A phenylalanine on a loop of the target, a ParB N-terminal domain-containing protein from the Terrabacteria group, stood out at this site: an aromatic ring just beyond a run of mostly acidic residues. A nanobody (VHH) directed at this surface was varied one mutation at a time, and each variant was compared with the template, meaning the best design up to that point. All structures here were predicted, and the changes in binding were a computational model's assessment of them, not measurements.

Target sequence: MATYYDIKCLPLVNNVDKEKVEEIKNSILTNGWKGCPILYTDLGLVTGSHRLAALQSIEETEDYNDVLDENIAEDVSDIINDYCEKNDTYWDEIDFSYLRDIFAGTWVEEYKDEIEEW

Starting nanobody: EVQLVESGGGLVQPGGSLRLSCAASGFTFSSHIMSWVRQAPGKGLEWIGRIFIFGAIIYNPSLESLVTISRDNSKNTLYLQMNSLRAEDTATYYCARDRSQSLYPSIDDLDYWGQGTTVTVSS

Here is the predicted structure of the unmutated complex.
Amino acid sequence: MATYYDIKCLPLVNNVDKEKVEEIKNSILTNGWKGCPILYTDLGLVTGSHRLAALQSIEETEDYNDVLDENIAEDVSDIINDYCEKNDTYWDEIDFSYLRDIFAGTWVEEYKDEIEEW
Amino acid sequence: EVQLVESGGGLVQPGGSLRLSCAASGFTFSSHIMSWVRQAPGKGLEWIGRIFIFGAIIYNPSLESLVTISRDNSKNTLYLQMNSLRAEDTATYYCARDRSQSLYPSIDDLDYWGQGTTVTVSS
Repeated sequence: MATYYDIKCLPLVNNVDKEKVEEIKNSILTNGWKGCPILYTDLGLVTGSHRLAALQSIEETEDYNDVLDENIAEDVSDIINDYCEKNDTYWDEIDFSYLRDIFAGTWVEEYKDEIEEW
Repeated sequence: EVQLVESGGGLVQPGGSLRLSCAASGFTFSSHIMSWVRQAPGKGLEWIGRIFIFGAIIYNPSLESLVTISRDNSKNTLYLQMNSLRAEDTATYYCARDRSQSLYPSIDDLDYWGQGTTVTVSS
């Protein structure tokens, strides 16, 4: 498990939706962190660009909030490594277009409805 | 064999827009970070930006307002959208496979290159 500070500098997708970022920010400030952790690897974010942008906004514009030190992110590189061992393959040969093939049967699958790339 | 083939170059008027494509084959495209690079006539190589496997992007800060990089893993294709083109954007544009471990790659970290497509911005 990782915090905002472990991932805060990771690159985001193009053209994050500012209205969606503001909605997420307000939900976090009101309700705390809910749902899927932000997923990342050594190769960058798997999910969560809008959620990371919301956390960046909280750091920039608010008094300190506990969410910045909470375990809200997860490095999923070990899951990918386990997939490689099981399938006798390597990272540079995996078709990452099919996240469900990689993450099926893991805890990530519990969040599949929150993952657009699933 | 790894192949990268750029297309979409041509002559465009100042202020115009162009979308370049890079068709990839011979490797698992979706598992690789990709970069765009350009070279103006008589100039050195200029890195434009890189796109990570899940769609996050880092741009050369001097070009960020002019370009948008995207990828379509289902089509094995990398894209470069260029807007508000100027004469100084006249260059050969290359796509490249990017093996850099840093946020900002060295040109030497680009292991396979396309042949390039030429964009000419002329009034």

Residues are numbered sequentially along each chain, without an antibody numbering scheme. In the starting model, the nanobody's CDR1 lay along the target loop from Asp92 to that phenylalanine, Phe96. CDR2 reached from Phe96 across the target's Leu43, Leu45 and Val46 to another loop bearing Pro11, Leu12 and Asn14. CDR3 also touched Pro11.

## I53T

Replacing the nanobody's Ile53 with threonine made predicted binding far weaker. In the starting design this CDR2 isoleucine rested against the target's Leu43 and Phe96, whereas the variant could not be placed on the target with confidence. Threonine keeps the branched shape but is smaller and carries a hydroxyl, probably a poor match for such nonpolar neighbours.

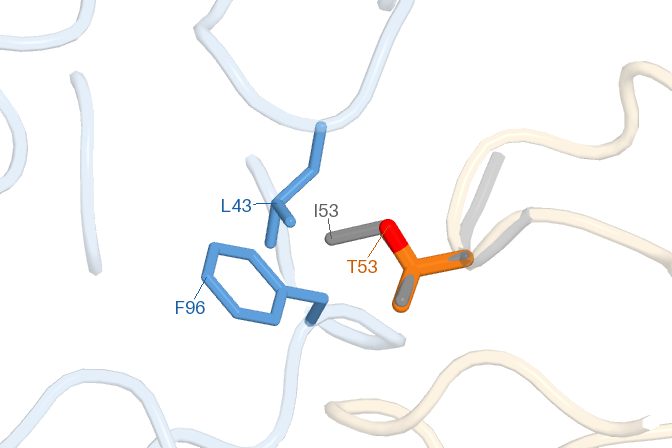
I53T laid onto the earlier design's pose, with the old side chain in gray, the new one in orange, and target residues Leu43 and Phe96 in blue. Throughout, dashed lines are the polar contacts of just the one model drawn; only those that persist from model to model count as bonds in the text.

## I57T

The I57T variant, also in CDR2, was expected to be a stronger binder and became the template. Ile57 had made a backbone-to-backbone hydrogen bond with the target's Leu12 and leaned on Asn14. Threonine kept both interactions and added a hydrogen bond to Asn14, while the nanobody's framework residue Thr68 came into contact with the same asparagine. A small polar side chain plausibly suited the amide better than a hydrocarbon did.

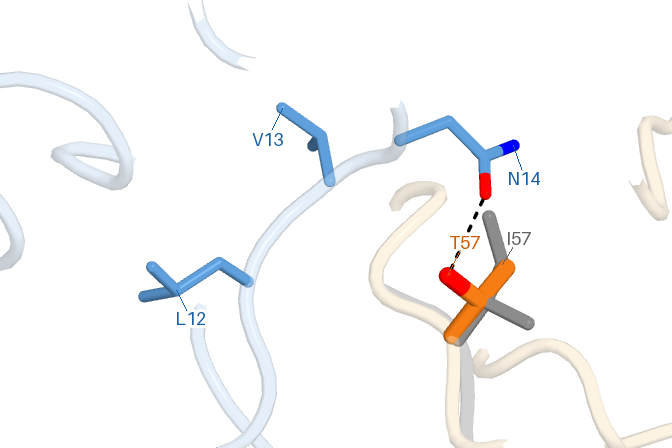
I57T beside target residues Leu12, Val13 and Asn14.

## T57Y

With tyrosine in place of the new Thr57, predicted binding was much weaker. Threonine had hydrogen-bonded to the target's Leu12 and Asn14, but no reliable complex emerged for the variant. Tyrosine also has a hydroxyl, though at the far end of a bulky ring, where it may have overshot the asparagine.

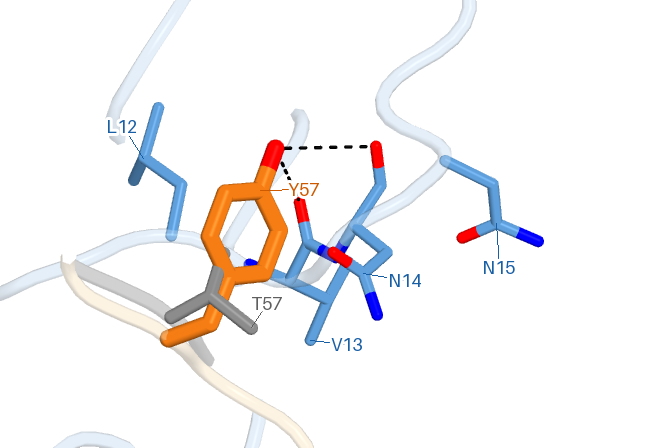
T57Y with the target stretch from Leu12 to Asn15.

## F52N

F52N in CDR2 gave a nanobody expected to bind far more weakly than the template. The ring of Phe52 had bridged the target's Pro11 and Leu43, which belong to separate loops. The position of the asparagine variant was uncertain, but a short polar amide would be unlikely to cover those nonpolar surfaces.

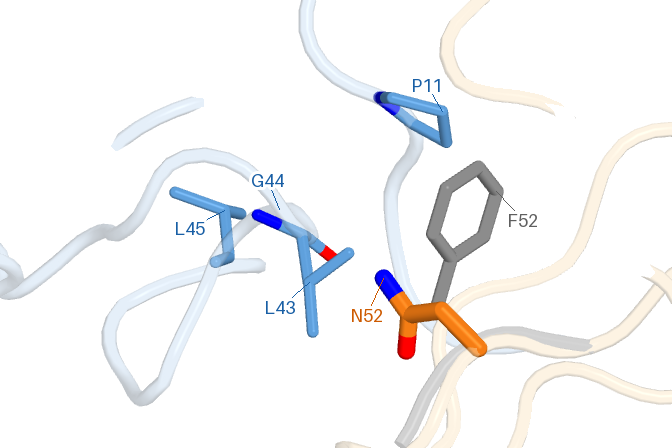
F52N superimposed on the earlier design's pose, near target residues Pro11, Leu43, Gly44 and Leu45.

## T57A

Trimming the nanobody's Thr57 to alanine weakened predicted binding sharply, and left no trustworthy bound arrangement. Alanine could in principle keep the backbone hydrogen bond to the target's Leu12, but it offers Asn14 no hydroxyl and little surface. Together with isoleucine and tyrosine, it suggested that this position needed a side chain of moderate size, with polarity as a further benefit.

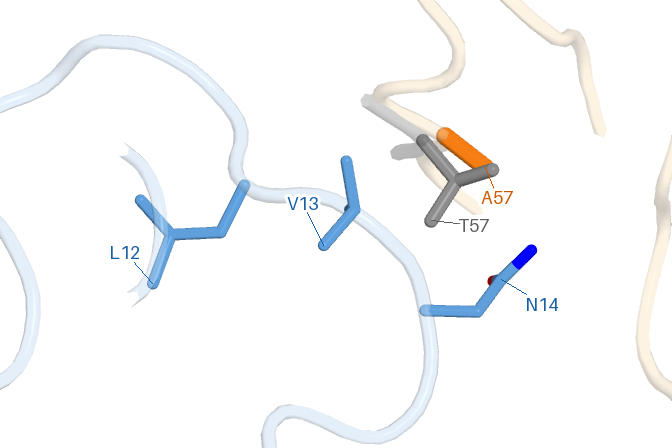
T57A next to the target's Leu12, Val13 and Asn14.

## F54V

The CDR2 mutation F54V was predicted to produce a far weaker binder. Phe54 had nestled among the target's Leu45, Val46 and Phe96 and reached Leu99 in a helix. The valine variant found no convincing placement. Valine is hydrophobic too, so the likely problem was that it lacked the reach and broad face needed to fill this patch.

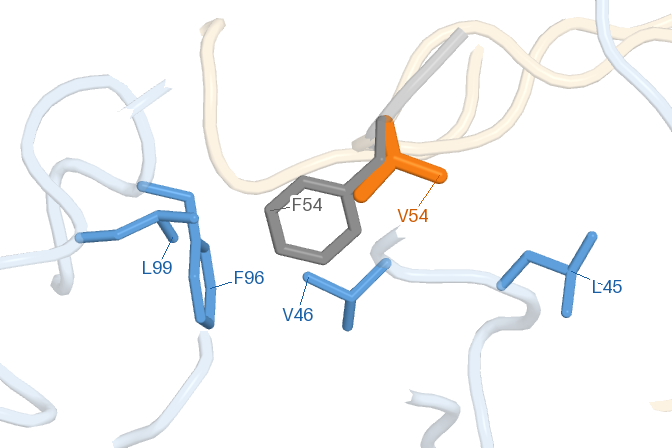
F54V laid onto the earlier design's pose, among target residues Leu45, Val46, Phe96 and Leu99.

## F52V

When the nanobody's Phe52 became valine, predicted binding was much weaker. The model gave no dependable picture of what replaced the ring's contacts with the target's Pro11 and Leu43. Since a polar and a nonpolar replacement both fared badly, the size or flat shape of phenylalanine probably mattered in spanning the two loops.

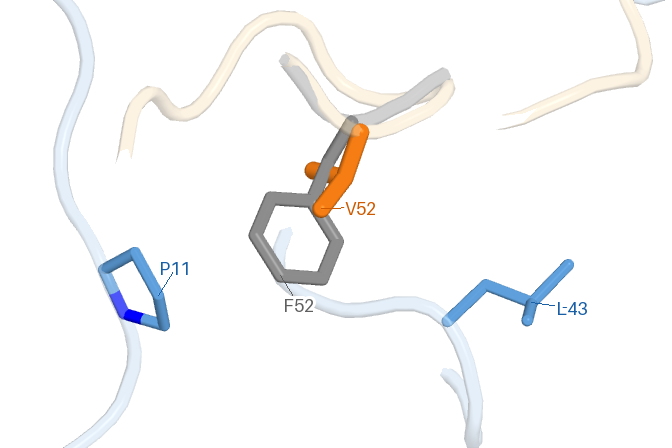
F52V overlaid on the earlier design's pose, with the target's Pro11 and Leu43.

## L103E

In CDR3, L103E led to far weaker predicted binding. Leu103 had lain against the target's Pro11, and with glutamate the complex could not be modelled confidently. A carboxylate is costly to remove from water, and a proline ring offers it no hydrogen bond in return. The target's overall negative charge may have added to the penalty.

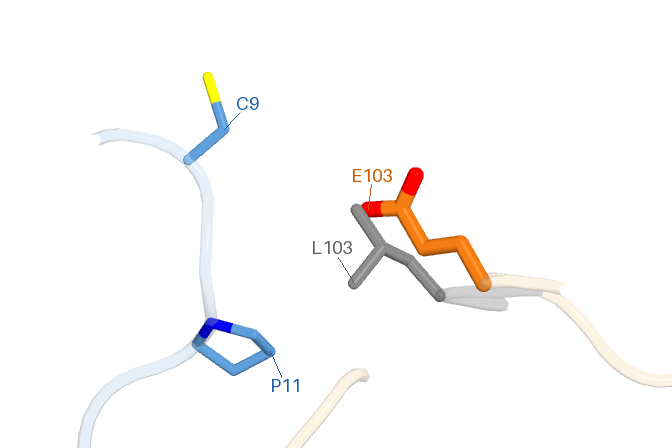
L103E near target residues Cys9 and Pro11.

## I53F

Enlarging the nanobody's Ile53 to phenylalanine yielded a variant expected to be a much weaker binder. Where isoleucine had fitted against the target's Leu43 and Phe96, the aromatic replacement gave no well-defined binding mode. Alongside I53T, this pointed to a requirement for shape as well as hydrophobicity, since a rigid ring may have been too large for the space.

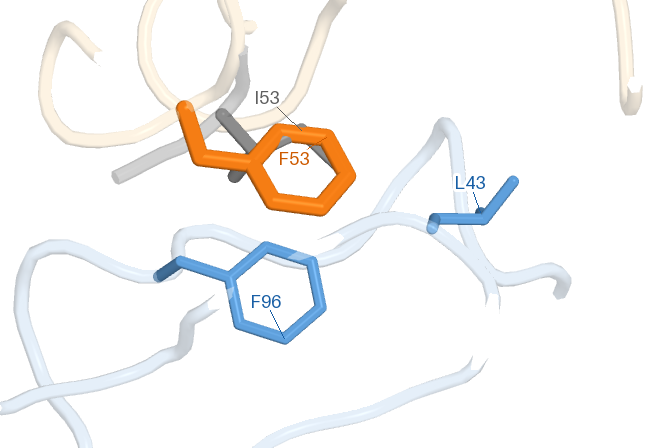
I53F beside the target's Leu43 and Phe96.

## I58D

Predicted binding grew stronger with I58D in CDR2, and the mutation joined I57T in the template. Both Ile58 and Asp58 touched the target's Pro11, so the contacts did not explain the gain. One possibility is that this position was partly exposed to water, where a short charged group would be more comfortable than isoleucine.

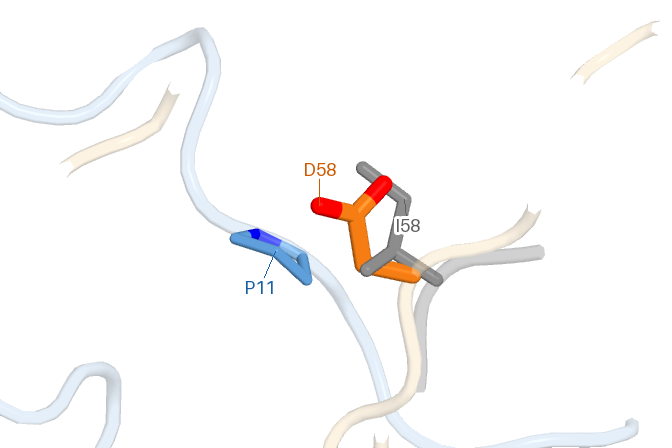
I58D with target residue Pro11.

## S31R

Arginine in place of CDR1's Ser31 made for a far weaker predicted binder. The serine had hydrogen-bonded to the backbone of the target's Asp92 and sat close against both Asp92 and Phe96. The variant had no reliable placement. Although arginine might seem a natural partner for an acidic loop, there was probably too little room for it where serine had approached the main chain.

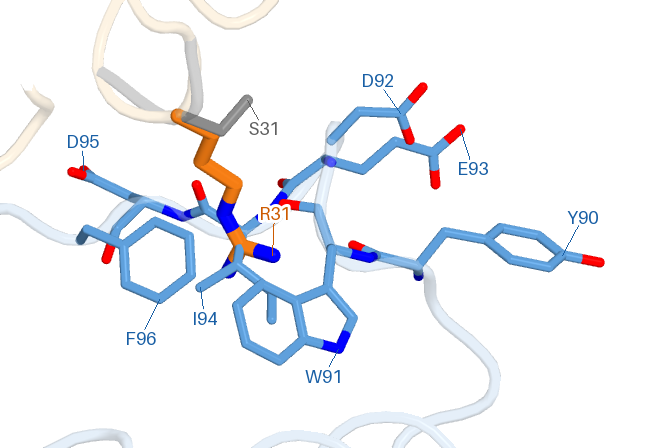
S31R laid onto the earlier design's pose, along target residues Tyr90 to Phe96.

## T28M

The CDR1 mutation T28M strengthened predicted binding and was carried forward with I57T/I58D. Thr28 had contacted only the target's Glu93, whereas methionine extended along Glu93, Ile94 and Asp95. Its long, flexible, uncharged side chain apparently covered more of the loop. Even acidic residues have backbone and methylene surfaces against which such a chain can settle.

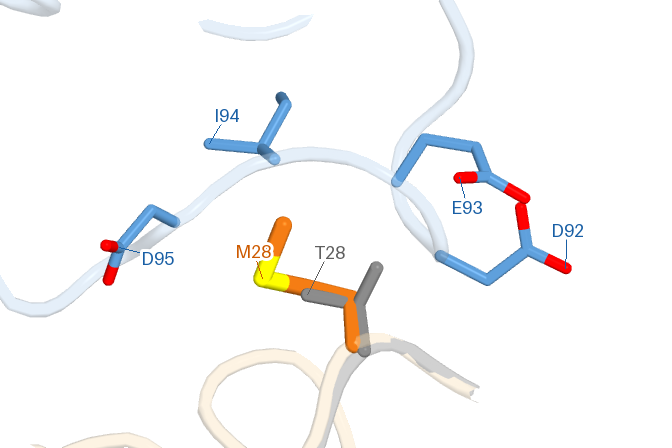
T28M alongside the target's Asp92, Glu93, Ile94 and Asp95.

## Y59N

The nanobody carrying Y59N was expected to be a weaker binder than the template. Tyr59, in CDR2, had formed a hydrogen bond with the target's Asn14, while Asn59 made no consistent contact with the target. Asparagine is capable of hydrogen bonding, but it was presumably too short to cross the distance that tyrosine had spanned.

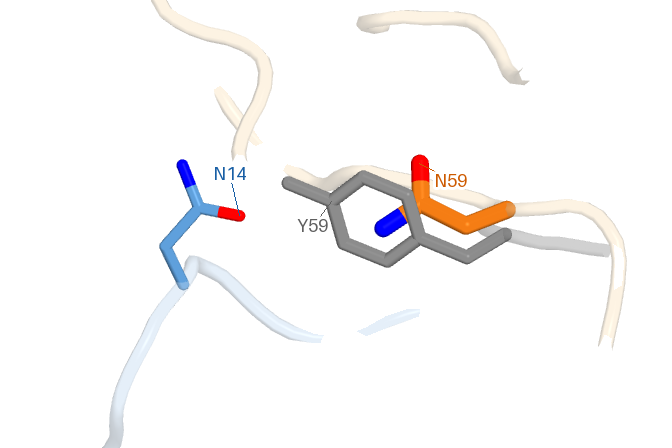
Y59N and target residue Asn14.

## A56L

Changing Ala56 in CDR2 to leucine greatly weakened predicted binding. The alanine had been tucked against the target's Pro11 and Leu12, and the leucine variant could not be positioned with any certainty. Extra bulk here may have pushed the chains apart, right beside the backbone hydrogen bond between the nanobody's Thr57 and the target's Leu12.

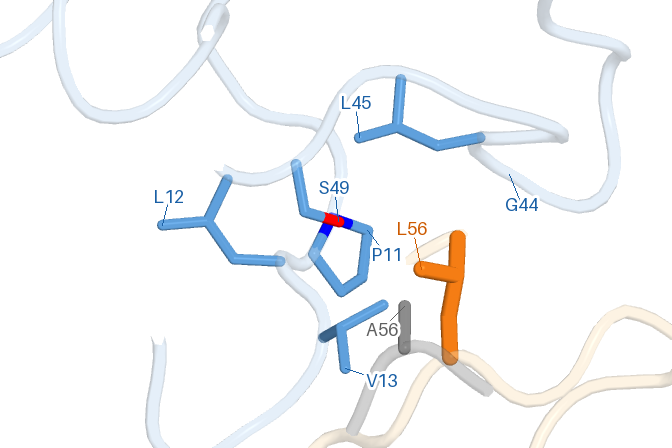
A56L among target residues Pro11, Leu12, Val13, Gly44, Leu45 and Ser49.

## M28R

M28R left the nanobody a much weaker predicted binder, so Met28 stayed. Methionine had followed the target loop from Glu93 to Asp95, but arginine gave no credible complex despite the acidic residues nearby. The reason was unclear. The benefit at this position may have come from snug, uncharged packing that a large, strongly hydrated guanidinium group could not reproduce.

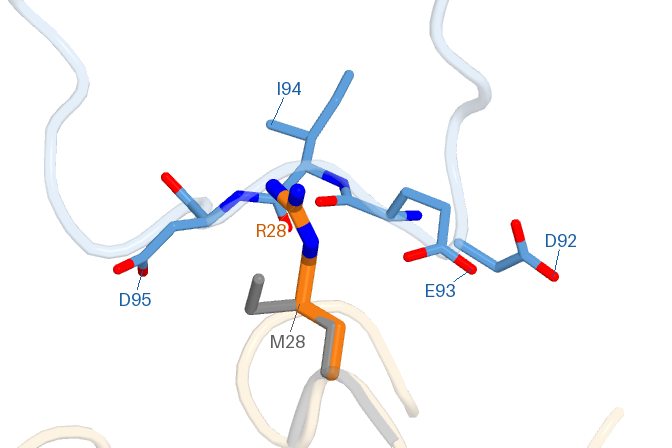
M28R superimposed on the earlier design's pose, with target residues Asp92 to Asp95.

## I53M

With methionine at the nanobody's position 53, predicted binding was far weaker than with isoleucine. Met53 still met the target's Leu43 and Phe96, as Ile53 had, so the contacts alone did not account for the loss. Considering threonine and phenylalanine as well, the site seemed to prefer a compact, branched hydrocarbon, which a flexible unbranched chain would imitate poorly.

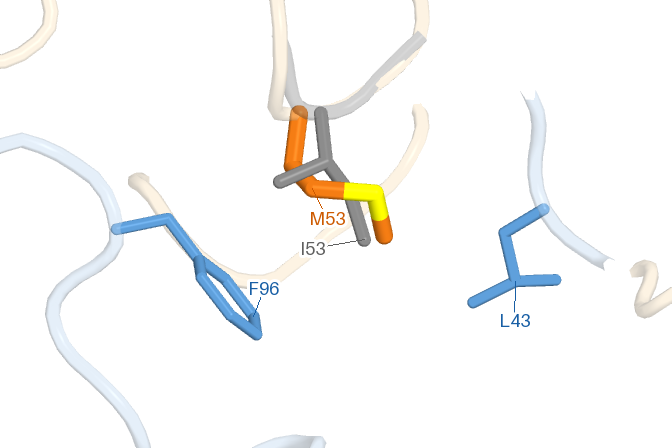
I53M next to target residues Leu43 and Phe96.

## D58E

Lengthening the nanobody's Asp58 to glutamate gave weaker predicted binding, and the template was retained. Both residues touched the target's Pro11 and carry the same charge, leaving no obvious cause. Since aspartate also outperformed isoleucine, its short polar shape may have mattered more than negative charge as such.

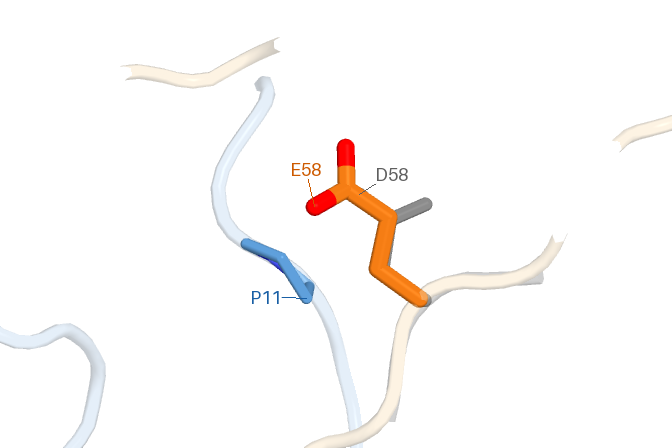
D58E beside the target's Pro11.

## The resulting design

The best design was T28M/I57T/I58D, which was expected to be a far stronger binder than the starting nanobody and had a confidently modelled interface. In that model, the nanobody's Leu103 rested on the target's Cys9 instead of Pro11.

Final sequence: EVQLVESGGGLVQPGGSLRLSCAASGFMFSSHIMSWVRQAPGKGLEWIGRIFIFGATDYNPSLESLVTISRDNSKNTLYLQMNSLRAEDTATYYCARDRSQSLYPSIDDLDYWGQGTTVTVSS

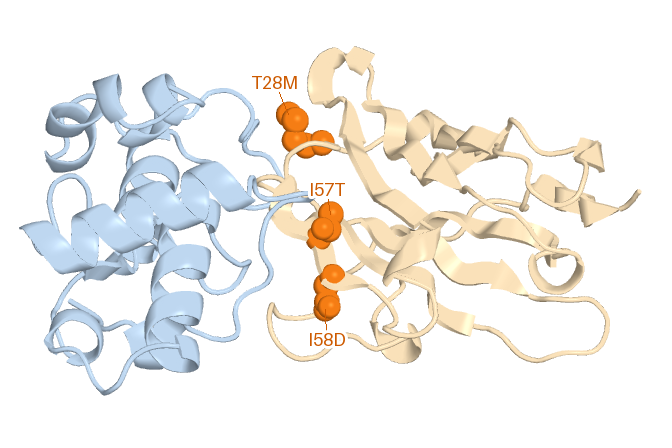
The whole final complex, with the target in pale blue, the nanobody in pale orange, and side chains that differ from the start as orange spheres.

## What the predictions favored

The predictions favored a closely fitted hydrophobic centre in the binder's CDR2: Phe52 across the target's Pro11 and Leu43, Ile53 against Leu43 and Phe96, and Phe54 in the patch formed by Leu45, Val46, Phe96 and Leu99. They preferred small side chains at binder positions 31 and 56, and leucine over glutamate at 103.

Around that centre, the target's Asn14 was best served by hydrogen-bonding partners of suitable length, the binder's Thr57 and Tyr59, with the backbone of framework Ile69 also taking part. Aspartate was the preferred residue tried at binder position 58, and a long, uncharged methionine at 28 best suited the acidic loop.

The changes to avoid in the binder, by these predictions, were shrinking the aromatic residues at 52, 54 or 59, reshaping Ile53, adding bulk at 56, making 57 much larger or smaller, and placing arginine at 28 or 31 merely because the target nearby is acidic.